Student: The target is an FAD-dependent sensor of blue light from Arcticibacter, possibly just one domain of it.

Target sequence: MLYSLIYFSTCTSLMRPEDLKLLSKQSARFNTENDLTGMLVYVEGRSVKYTEGRFMQILEGSRFMVQRVFSKIKEDCRHHQIVVLKEQAIKRREFRAWSLGFEILDLDKDRRLQEFFQLDSHILKSEEFKATNVPLIFLKSFYKSLFNIPEVETETSELRGFVQAH

Starting minibinder: ENYYYNADDEDGRFRPMPPESRYYFSLALILFVKGVRLLASGDNSPDSLKKLMREFEELDEEFERARRR

Backbone model:
């Protein structure tokens, strides 16, 4: 039986690209060996006053392994204020492998981005929010945005142009 | 600069994010915030949540159109 868990957390220290590279290698090896799929996203918001980081991750796999890994994640000193956004049995995986992506946002450019770093943890913990699919859809949108974009567009455009040759 | 990693990649390397992906990622973040704000305001009706899900779908459709161009 497959299981899914999504969490959101606040970074203890900002993640440098070198830190993210090491995290991705260690996590990918462990997750692949234990048949865990999903996605980890690191979002860093920068403004003139401060810089903050957040993690969001979905893990998919056996209930035993997902819960065991999450117990280790809860004790990881690289983050705190960990909130479970959704936890459920699932019929099929939404992610083919385990992926990591990160984004650095200019918070002074758009106030709506600032609000992501000010989300109310009581709402995030609420049963009403857990009943939504907002976190899953967000993570799937990010995952889709990374996958297959240049290859599909480039190949299709070149073939059509060549075939219509005159 | 922003990067991603996918365990399916043969090399397992960090890769630069396509510019379109970064744009649509920021819009998806804004929709995530909107979802939290709807519940904070007490507006958790099925109709309000359906509208939000349609906004995510429209974002995905816009992204696919930009990709095909």
């Amino acid at each position: 039986m497959l299981y899914s868990l999504i969490y959101f957390s606040t970074c203890t220290s900002l993640m440098r690209p070198e830190d993210l590279k090491l995290l991705s290698k260690q996590s990918a090896r462990f997750n692949t060996e234990n048949d865990l799929t999903g996605m980890l996203v690191y979002v860093e918001g920068r403004s003139v006053k401060y810089t903050e980081g957040r993690f969001m991750q979905i893990l998919e796999g056996s209930r035993f392994m997902v819960q065991r890994v999450f117990s280790k994640i809860k004790e990881d000193c690289r983050h705190h204020q960990i909130v479970v956004l959704k936890e459920q049995a699932i019929k099929r995986r939404e992610f083919r492998a385990w992926s990591l992506g990160f984004e650095i946002l200019d918070l002074d450019k758009d106030r709506r981005l600032q609000e992501f770093f000010q989300l109310d943890s009581h709402i995030l913990k609420s049963e009403e929010f857990k009943a939504t699919n907002v976190p899953l859809i967000f993570l799937k949108s990010f995952y889709k945005s990374l996958f297959n974009i240049p290859e599909v567009e480039t190949e299709t455009s070149e073939l059509r142009g060549f075939v219509q040759a005159h | 600069e922003n990067y991603y990693y996918n365990a399916d990649d043969e090399d397992g390397r960090f890769r630069p994010m396509p510019p379109e992906s970064r744009y649509y990622f920021s819009l998806a973040l804004i929709l995530f915030v909107k979802g939290v704000r709807l519940l904070a305001s007490g507006d958790n009706s099925p109709d309000s949540l359906k509208k939000l899900m349609r906004e995510f779908e429209e974002l995905d459709e816009e992204f696919e159109r930009a990709r095909r161009r």

Every structure and binding outcome here is a computer prediction, not a measurement.

Hypothetically, would p.Asn2Ser/p.Phe14Leu/p.Arg37Glu make this binder worse at binding the target or better?

Tutor: Better, by prediction, so this becomes the incumbent, the best design so far. The contacts don't explain why. Binder Ser2 keeps a hydrogen bond to target Glu103, but loop residue Leu14 touches only target Lys21, where phenylalanine also reached Leu20, Ser24, Leu100 and Phe102. In the binder's first helix, Glu37 trades a salt bridge with target Glu115 for a like-charge pairing.

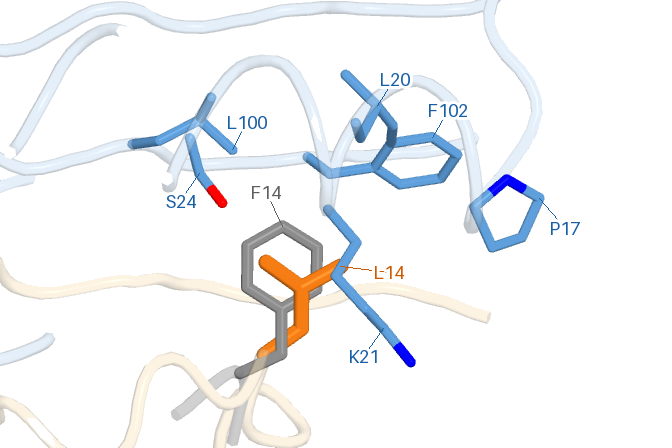
Binder p.Phe14Leu near target Leu20, Lys21, Ser24 and Phe102, with the old side chain gray, the new one orange and target residues blue. Dashes in these pictures mark polar contacts in a single prediction; the text goes by what most predictions agree on, which may be fewer bonds.

Student: What's the binding outcome of p.Tyr4Ala/p.Asp8Asn/p.Asp60Pro?

Tutor: A large predicted reduction, so the incumbent stays. On the binder's strand, Ala4 keeps target Leu146 but loses Phe147. Loop residue Asn8 only grazes target Ala97, and Pro60 gives up a hydrogen bond to target Ser141. Proline may also distort the binder's second helix, though the three effects can't be separated.

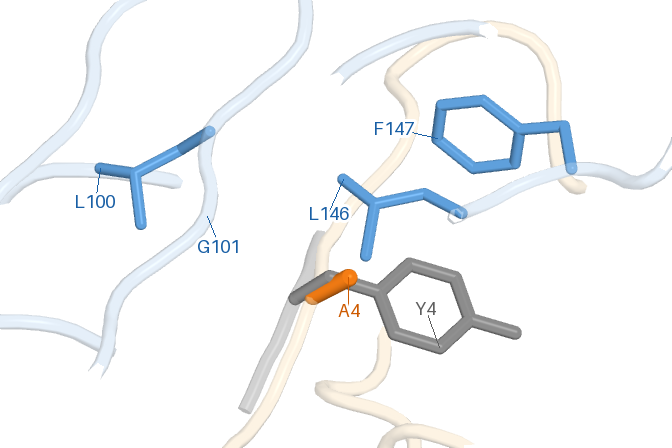
Binder p.Tyr4Ala beside target Leu146 and Phe147.

Student: Would you expect p.Met17Tyr/p.Val36Asp to help this binder engage the target?

Tutor: No, it should hinder engagement severely, and the pair is dropped. No reliable bound arrangement emerges, so the new contacts are unknown. In the incumbent, loop residue Met17 lies against target Glu103, Phe142 and Leu146, and first-helix Val36 against Leu119, Ile123 and Phe129. A charge in that greasy patch could be costly, as could a rigid ring replacing methionine.

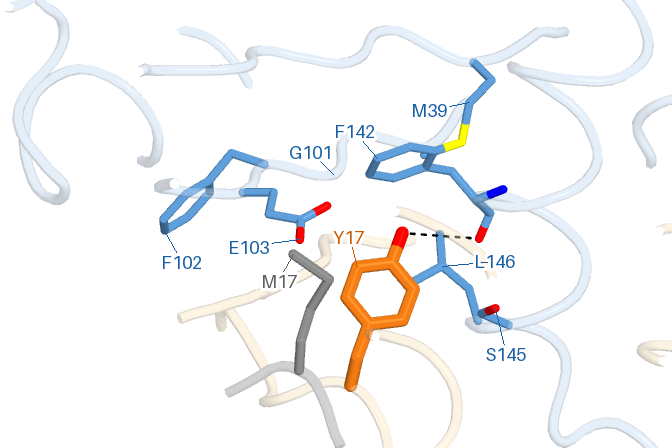
Binder p.Met17Tyr with target Glu103, Phe142 and Leu146.

Student: Is binding lost with p.Asp8Leu?

Tutor: Yes, predicted binding declines, and Asp8 stays. Both side chains rest on target Ala97, so the contacts offer no explanation. Perhaps aspartate better suits the shape of this binder loop.

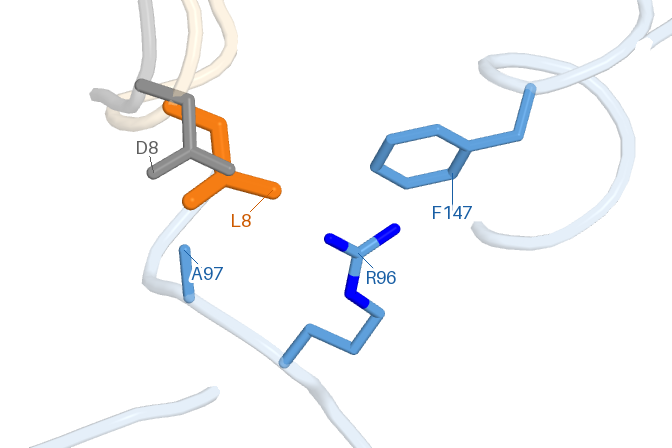
Binder p.Asp8Leu near target Arg96, Ala97 and Phe147.

Student: Would you expect p.Tyr4Trp/p.Glu37Gln to destabilise the binder–target complex?

Tutor: No, its predicted stability stays about the same, and the incumbent holds. Binder Trp4 covers target Leu146 and Phe147 just as tyrosine does. Gln37 replaces the like-charge pairing with a hydrogen bond to target Glu115, which looks favorable but brings no net gain in this combination.

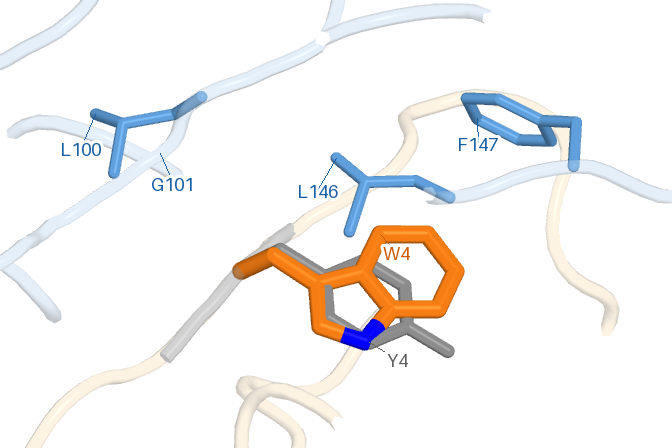
Binder p.Tyr4Trp beside target Leu146 and Phe147.

Student: Does p.Met17Leu/p.Phe25Leu leave binding unchanged?

Tutor: No, modelled binding goes down, and neither is kept. Binder Leu17 retains target Phe142 and Leu146 but loses Glu103. In the first helix, Leu25 no longer reaches Val41, Val43 and Leu105 on the target's strands. Hydrogen bonds to target Ser99 and Asn148 also disappear, so the cause could lie in several places.

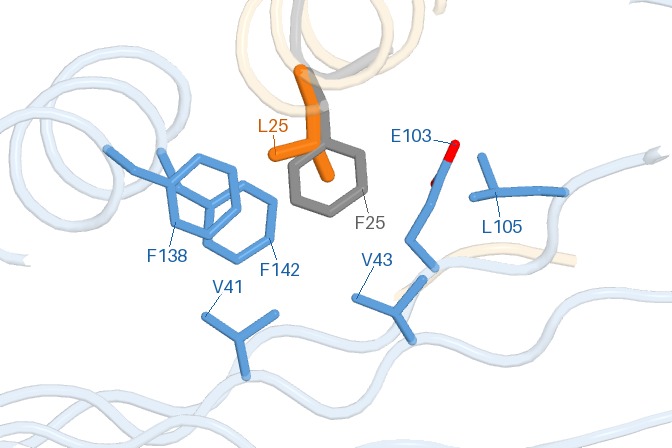
Binder p.Phe25Leu among target Val41, Val43, Leu105, Phe138 and Phe142.

Student: Would p.Ser21Met/p.Phe32Tyr, in principle, weaken binding or strengthen it?

Tutor: Weaken it greatly, the predictions say, so the incumbent remains. Both sit in the binder's first helix. Met21 loses serine's hydrogen bond to the backbone of target Ser145. Tyr32 keeps phenylalanine's neighbors, including target Met56, Phe116, Phe129 and Phe138, but brings a hydroxyl into a hydrophobic pocket, where it may lack a partner. Either could be responsible.

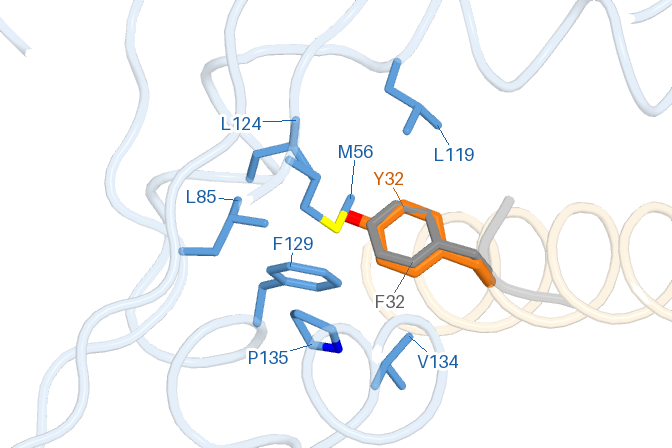
Binder p.Phe32Tyr among target Met56, Leu119, Phe129, Val134 and Pro135.

Student: What happens to binding with p.Ser21Asp/p.Ala28Lys?

Tutor: A reduction is predicted, and the pair is set aside. Binder Asp21 loses the bond to target Ser145. Further along the helix, Lys28 keeps alanine's contact with target Phe138 and adds hydrogen bonds to Ser141 and Ser145. Meanwhile, binder Arg22 loses its salt bridge to target Glu103. The new bonds may not repay those losses, or the cost of drawing lysine out of water.

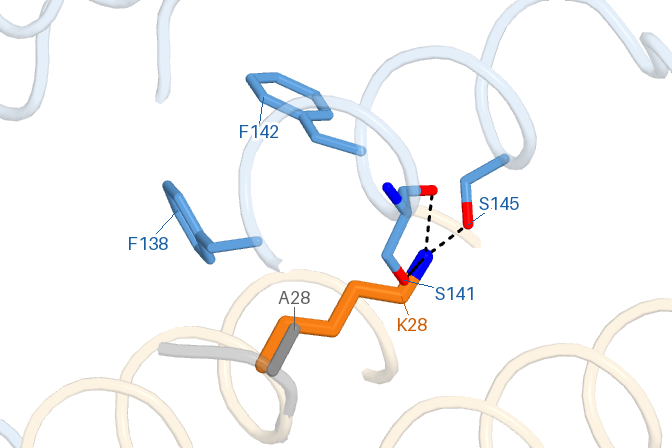
Binder p.Ala28Lys near target Phe138, Ser141 and Ser145.

Student: Should p.Ser21Leu/p.Leu29Met/p.Phe56Ala help the binder engage the target?

Tutor: No, engagement is expected to suffer badly, so none is kept. Binder Leu21 touches target Ser145 without the hydrogen bond. First-helix Met29 extends from target Phe116 to Leu105, Leu113 and Phe138. Second-helix Ala56, however, keeps only target Ile137, losing Val134 and Phe138. Removing that ring might leave a cavity and loosen the binder's own fold.

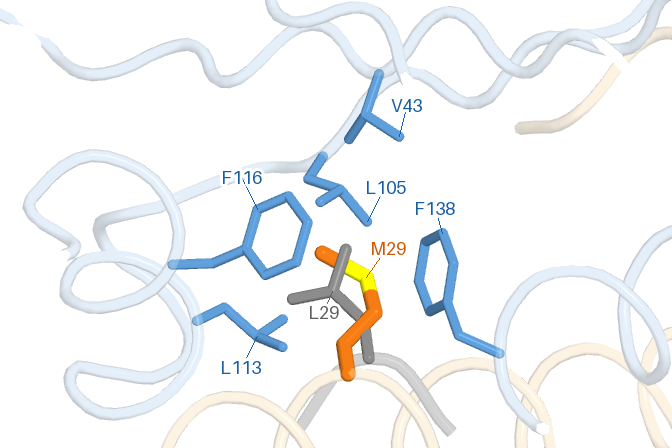
Binder p.Leu29Met among target Leu105, Leu113, Phe116 and Phe138.

Student: Is binding lost with p.Asp11Pro?

Tutor: No, a gain is predicted, and this becomes the incumbent. Binder Asp11 has no lasting contact, whereas Pro11 rests against Lys25 and Ala28 on a target helix. Binder Tyr5 also gains packing on target Trp98, Ser99 and Leu100, although two nearby hydrogen bonds go. Proline plausibly supplies a compact nonpolar surface while stiffening the loop.

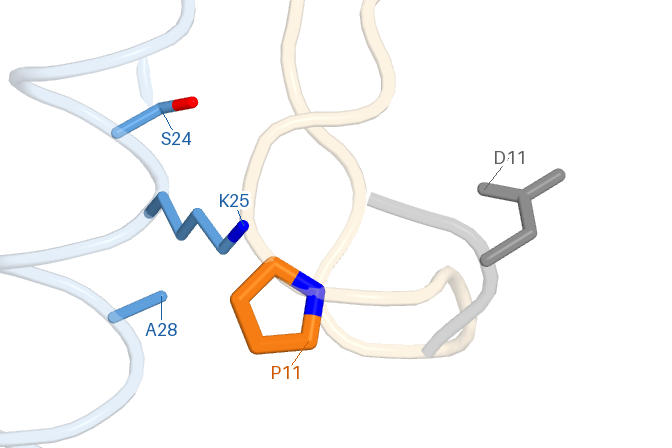
Binder p.Asp11Pro near target Ser24, Lys25 and Ala28, with the old binder laid onto the new pose.

Student: Would you expect p.Ala7Pro/p.Ala28Leu to destabilise the complex?

Tutor: No, the complex is likely stabilised, and both join the incumbent. Binder Ala7 only brushes the target, while Pro7 settles against its Ala97 and Phe147. Binder Leu28 reaches beyond target Phe138 to Ser141 and Phe142. Better nonpolar filling may explain the result, though neither substitution is isolated. The gain comes despite binder Ser21 losing its hydrogen bond, which suggests that bond is dispensable.

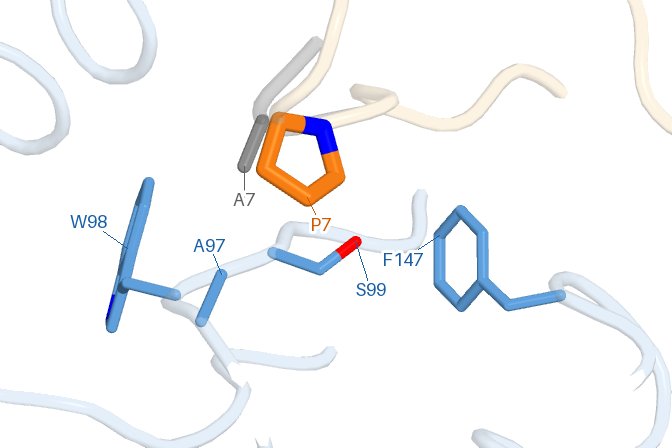
Binder p.Ala7Pro near target Ala97, Trp98 and Phe147.

Student: Does p.Tyr5Phe leave binding unchanged?

Tutor: Yes, predicted binding is essentially unchanged, and Tyr5 stays. On the binder's strand, either ring contacts target Ala28, Trp98 and Leu100, and the backbone pairing with Leu100 survives. A hydrogen bond to target Ser99 goes, but neither it nor the hydroxyl seems necessary.

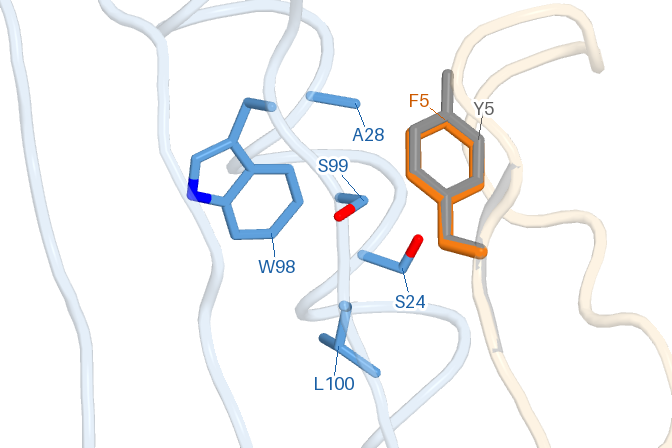
Binder p.Tyr5Phe among target Ala28, Trp98, Ser99 and Leu100.

Student: Hypothetically, would p.Asn6Met make the binder worse or better?

Tutor: Neither, according to the predictions, so Asn6 remains. In the binder's loop, Met6 adds target Leu146 to the existing Phe147 contact, while binder Tyr4 loses Phe147. The packing may simply be redistributed.

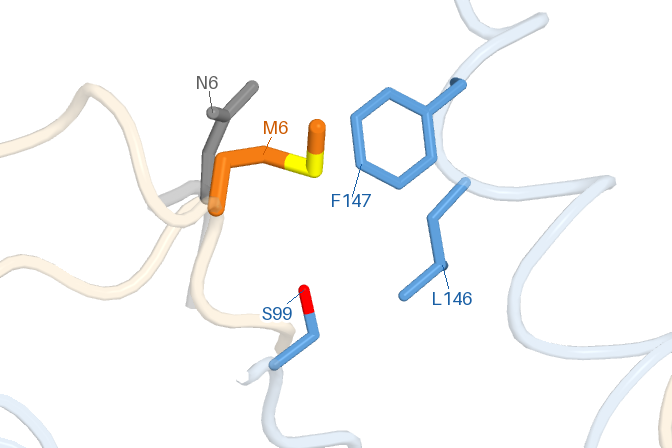
Binder p.Asn6Met near target Ser99, Leu146 and Phe147.

Student: What's the binding outcome of p.Phe25Glu?

Tutor: No meaningful predicted shift, and the incumbent keeps Phe25. That is surprising, since binder Glu25 loses target Val41, Val43 and Phe138 and sits near the like charge of Glu103. It does keep Phe142, and both it and binder Ser21 gain hydrogen bonds to target Ser145, which may compensate. So the earlier decline involving Leu25 can't simply be blamed on losing the ring.

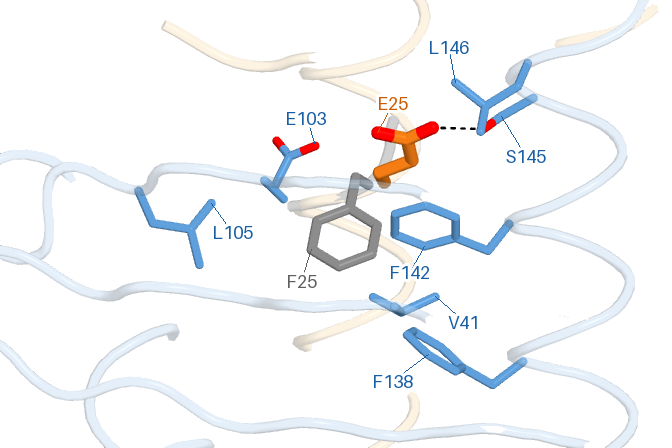
Binder p.Phe25Glu near target Glu103, Phe138, Phe142 and Ser145.

Student: Would you expect p.Arg69Met to help engagement?

Tutor: No, modelled engagement seems unaffected, so Arg69 stays. This is the binder's last residue, and neither side chain holds a lasting contact with the target, which probably explains the indifference.

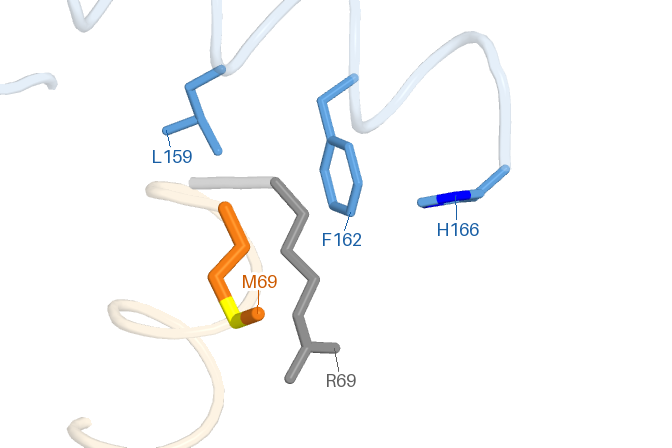
Binder p.Arg69Met with target Leu159, Phe162 and His166.

Student: Does p.Gly12Thr/p.Pro18Val/p.Val33Phe cost any binding?

Tutor: Yes, binding is predicted to decline, and the incumbent stands. In the binder's loop, Thr12 makes firmer contact with target Lys25, while Val18 loses proline's faint touch on Leu146. First-helix Phe33 keeps target Glu115 and Leu119 but loses Phe116. The ring may be too bulky to sit as valine does, or replacing glycine and proline may disturb the loop.

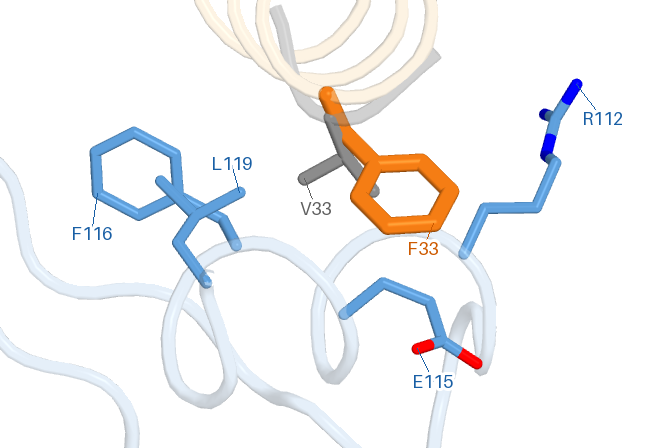
Binder p.Val33Phe near target Glu115, Phe116 and Leu119.

Student: Is p.Pro7Leu/p.Met17Phe/p.Glu64Ile likely to destabilise the complex?

Tutor: Yes, strong destabilisation is predicted, so all are discarded. Binder Leu7 keeps target Ala97 and Phe147, Phe17 keeps Phe142 and Leu146 but loses Glu103, and second-helix Ile64 loses only glancing contacts with target Lys144 and Asn148. These modest changes hardly explain the size of the drop. Every trial replacing Met17 so far fares worse, though always alongside other substitutions.

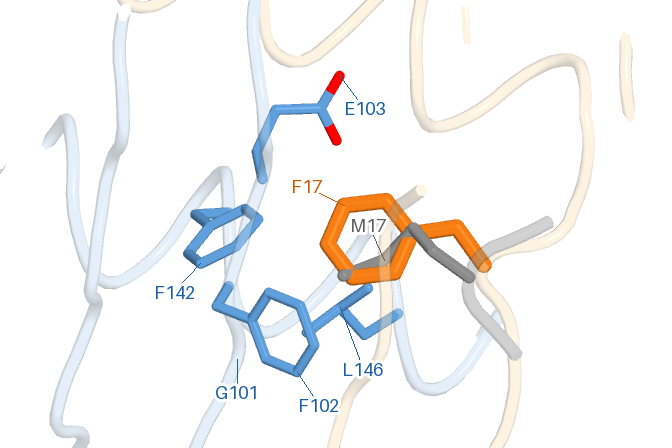
Binder p.Met17Phe near target Glu103, Phe142 and Leu146.

Student: Does p.Phe32Asn/p.Arg67Met leave binding unchanged?

Tutor: No, computed binding falls sharply, and the incumbent stays. Binder Phe32 fills the pocket of target Met56, Phe116, Leu119, Phe129, Val134, Pro135 and Phe138, whereas small, polar Asn32 touches only Val134. In the second helix, Met67 loses arginine's hydrogen bonds to target Ser145 and Asn148. The emptied pocket is a plausible main cause, but both changes could contribute.

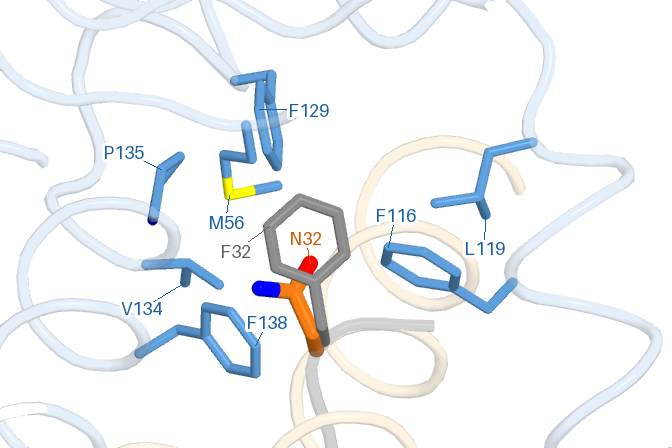
Binder p.Phe32Asn among target Met56, Phe116, Phe129, Val134 and Phe138.

Student: Which design comes out best overall?

Tutor: The one carrying p.Asn2Ser/p.Ala7Pro/p.Asp11Pro/p.Phe14Leu/p.Ala28Leu/p.Arg37Glu. It is predicted to bind far better than the start, with a confidently modelled interface.

Final sequence: ESYYYNPDDEPGRLRPMPPESRYYFSLLLILFVKGVELLASGDNSPDSLKKLMREFEELDEEFERARRR

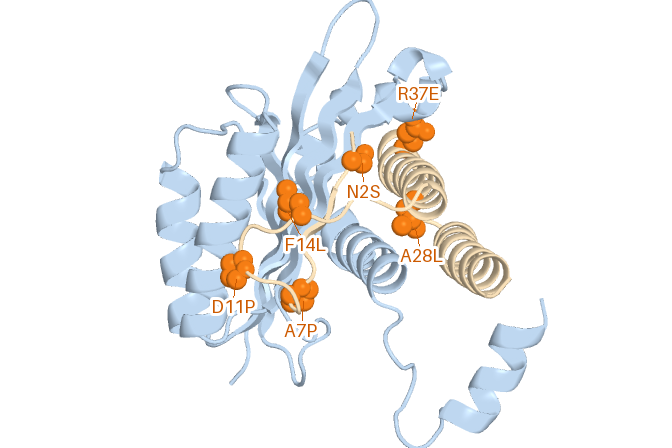
The final complex, with the target pale blue, the binder pale orange and side chains that differ from the start as orange spheres.

Student: What does this target want from a binder?

Tutor: The predictions favor a hydrophobic helix face lying along the target's Phe116, Leu119, Phe129, Phe138 and Phe142. On the binder, that means phenylalanine at 32, aliphatic side chains at 28, 29, 33 and 36, and Phe56 supporting from the second helix. At the edge, binder Asp60 and Arg67 offer polar partners to target Lys144, Ser145 and Asn148.

They also favor a short binder strand pairing with target Leu100 and Phe102, with aromatic rings at 4 and 5. In the following loop, proline at 11 has the clearest support, because it improves predicted binding on its own. Pro7 and Leu28 are favored as a pair, and Met17 and Ser21 are prudent to keep. Binder positions 6 and 69 tolerate methionine, and 25 tolerates glutamate.

The predictions disfavor leucine at binder position 8. Less certainly, because the substitutions come in combination, they disfavor polar groups at 32, charges at 28 or 36, a bulky ring at 33, alanine at 4 or 56, and proline at 60. Extra contacts or hydrogen bonds alone do not guarantee better predicted binding.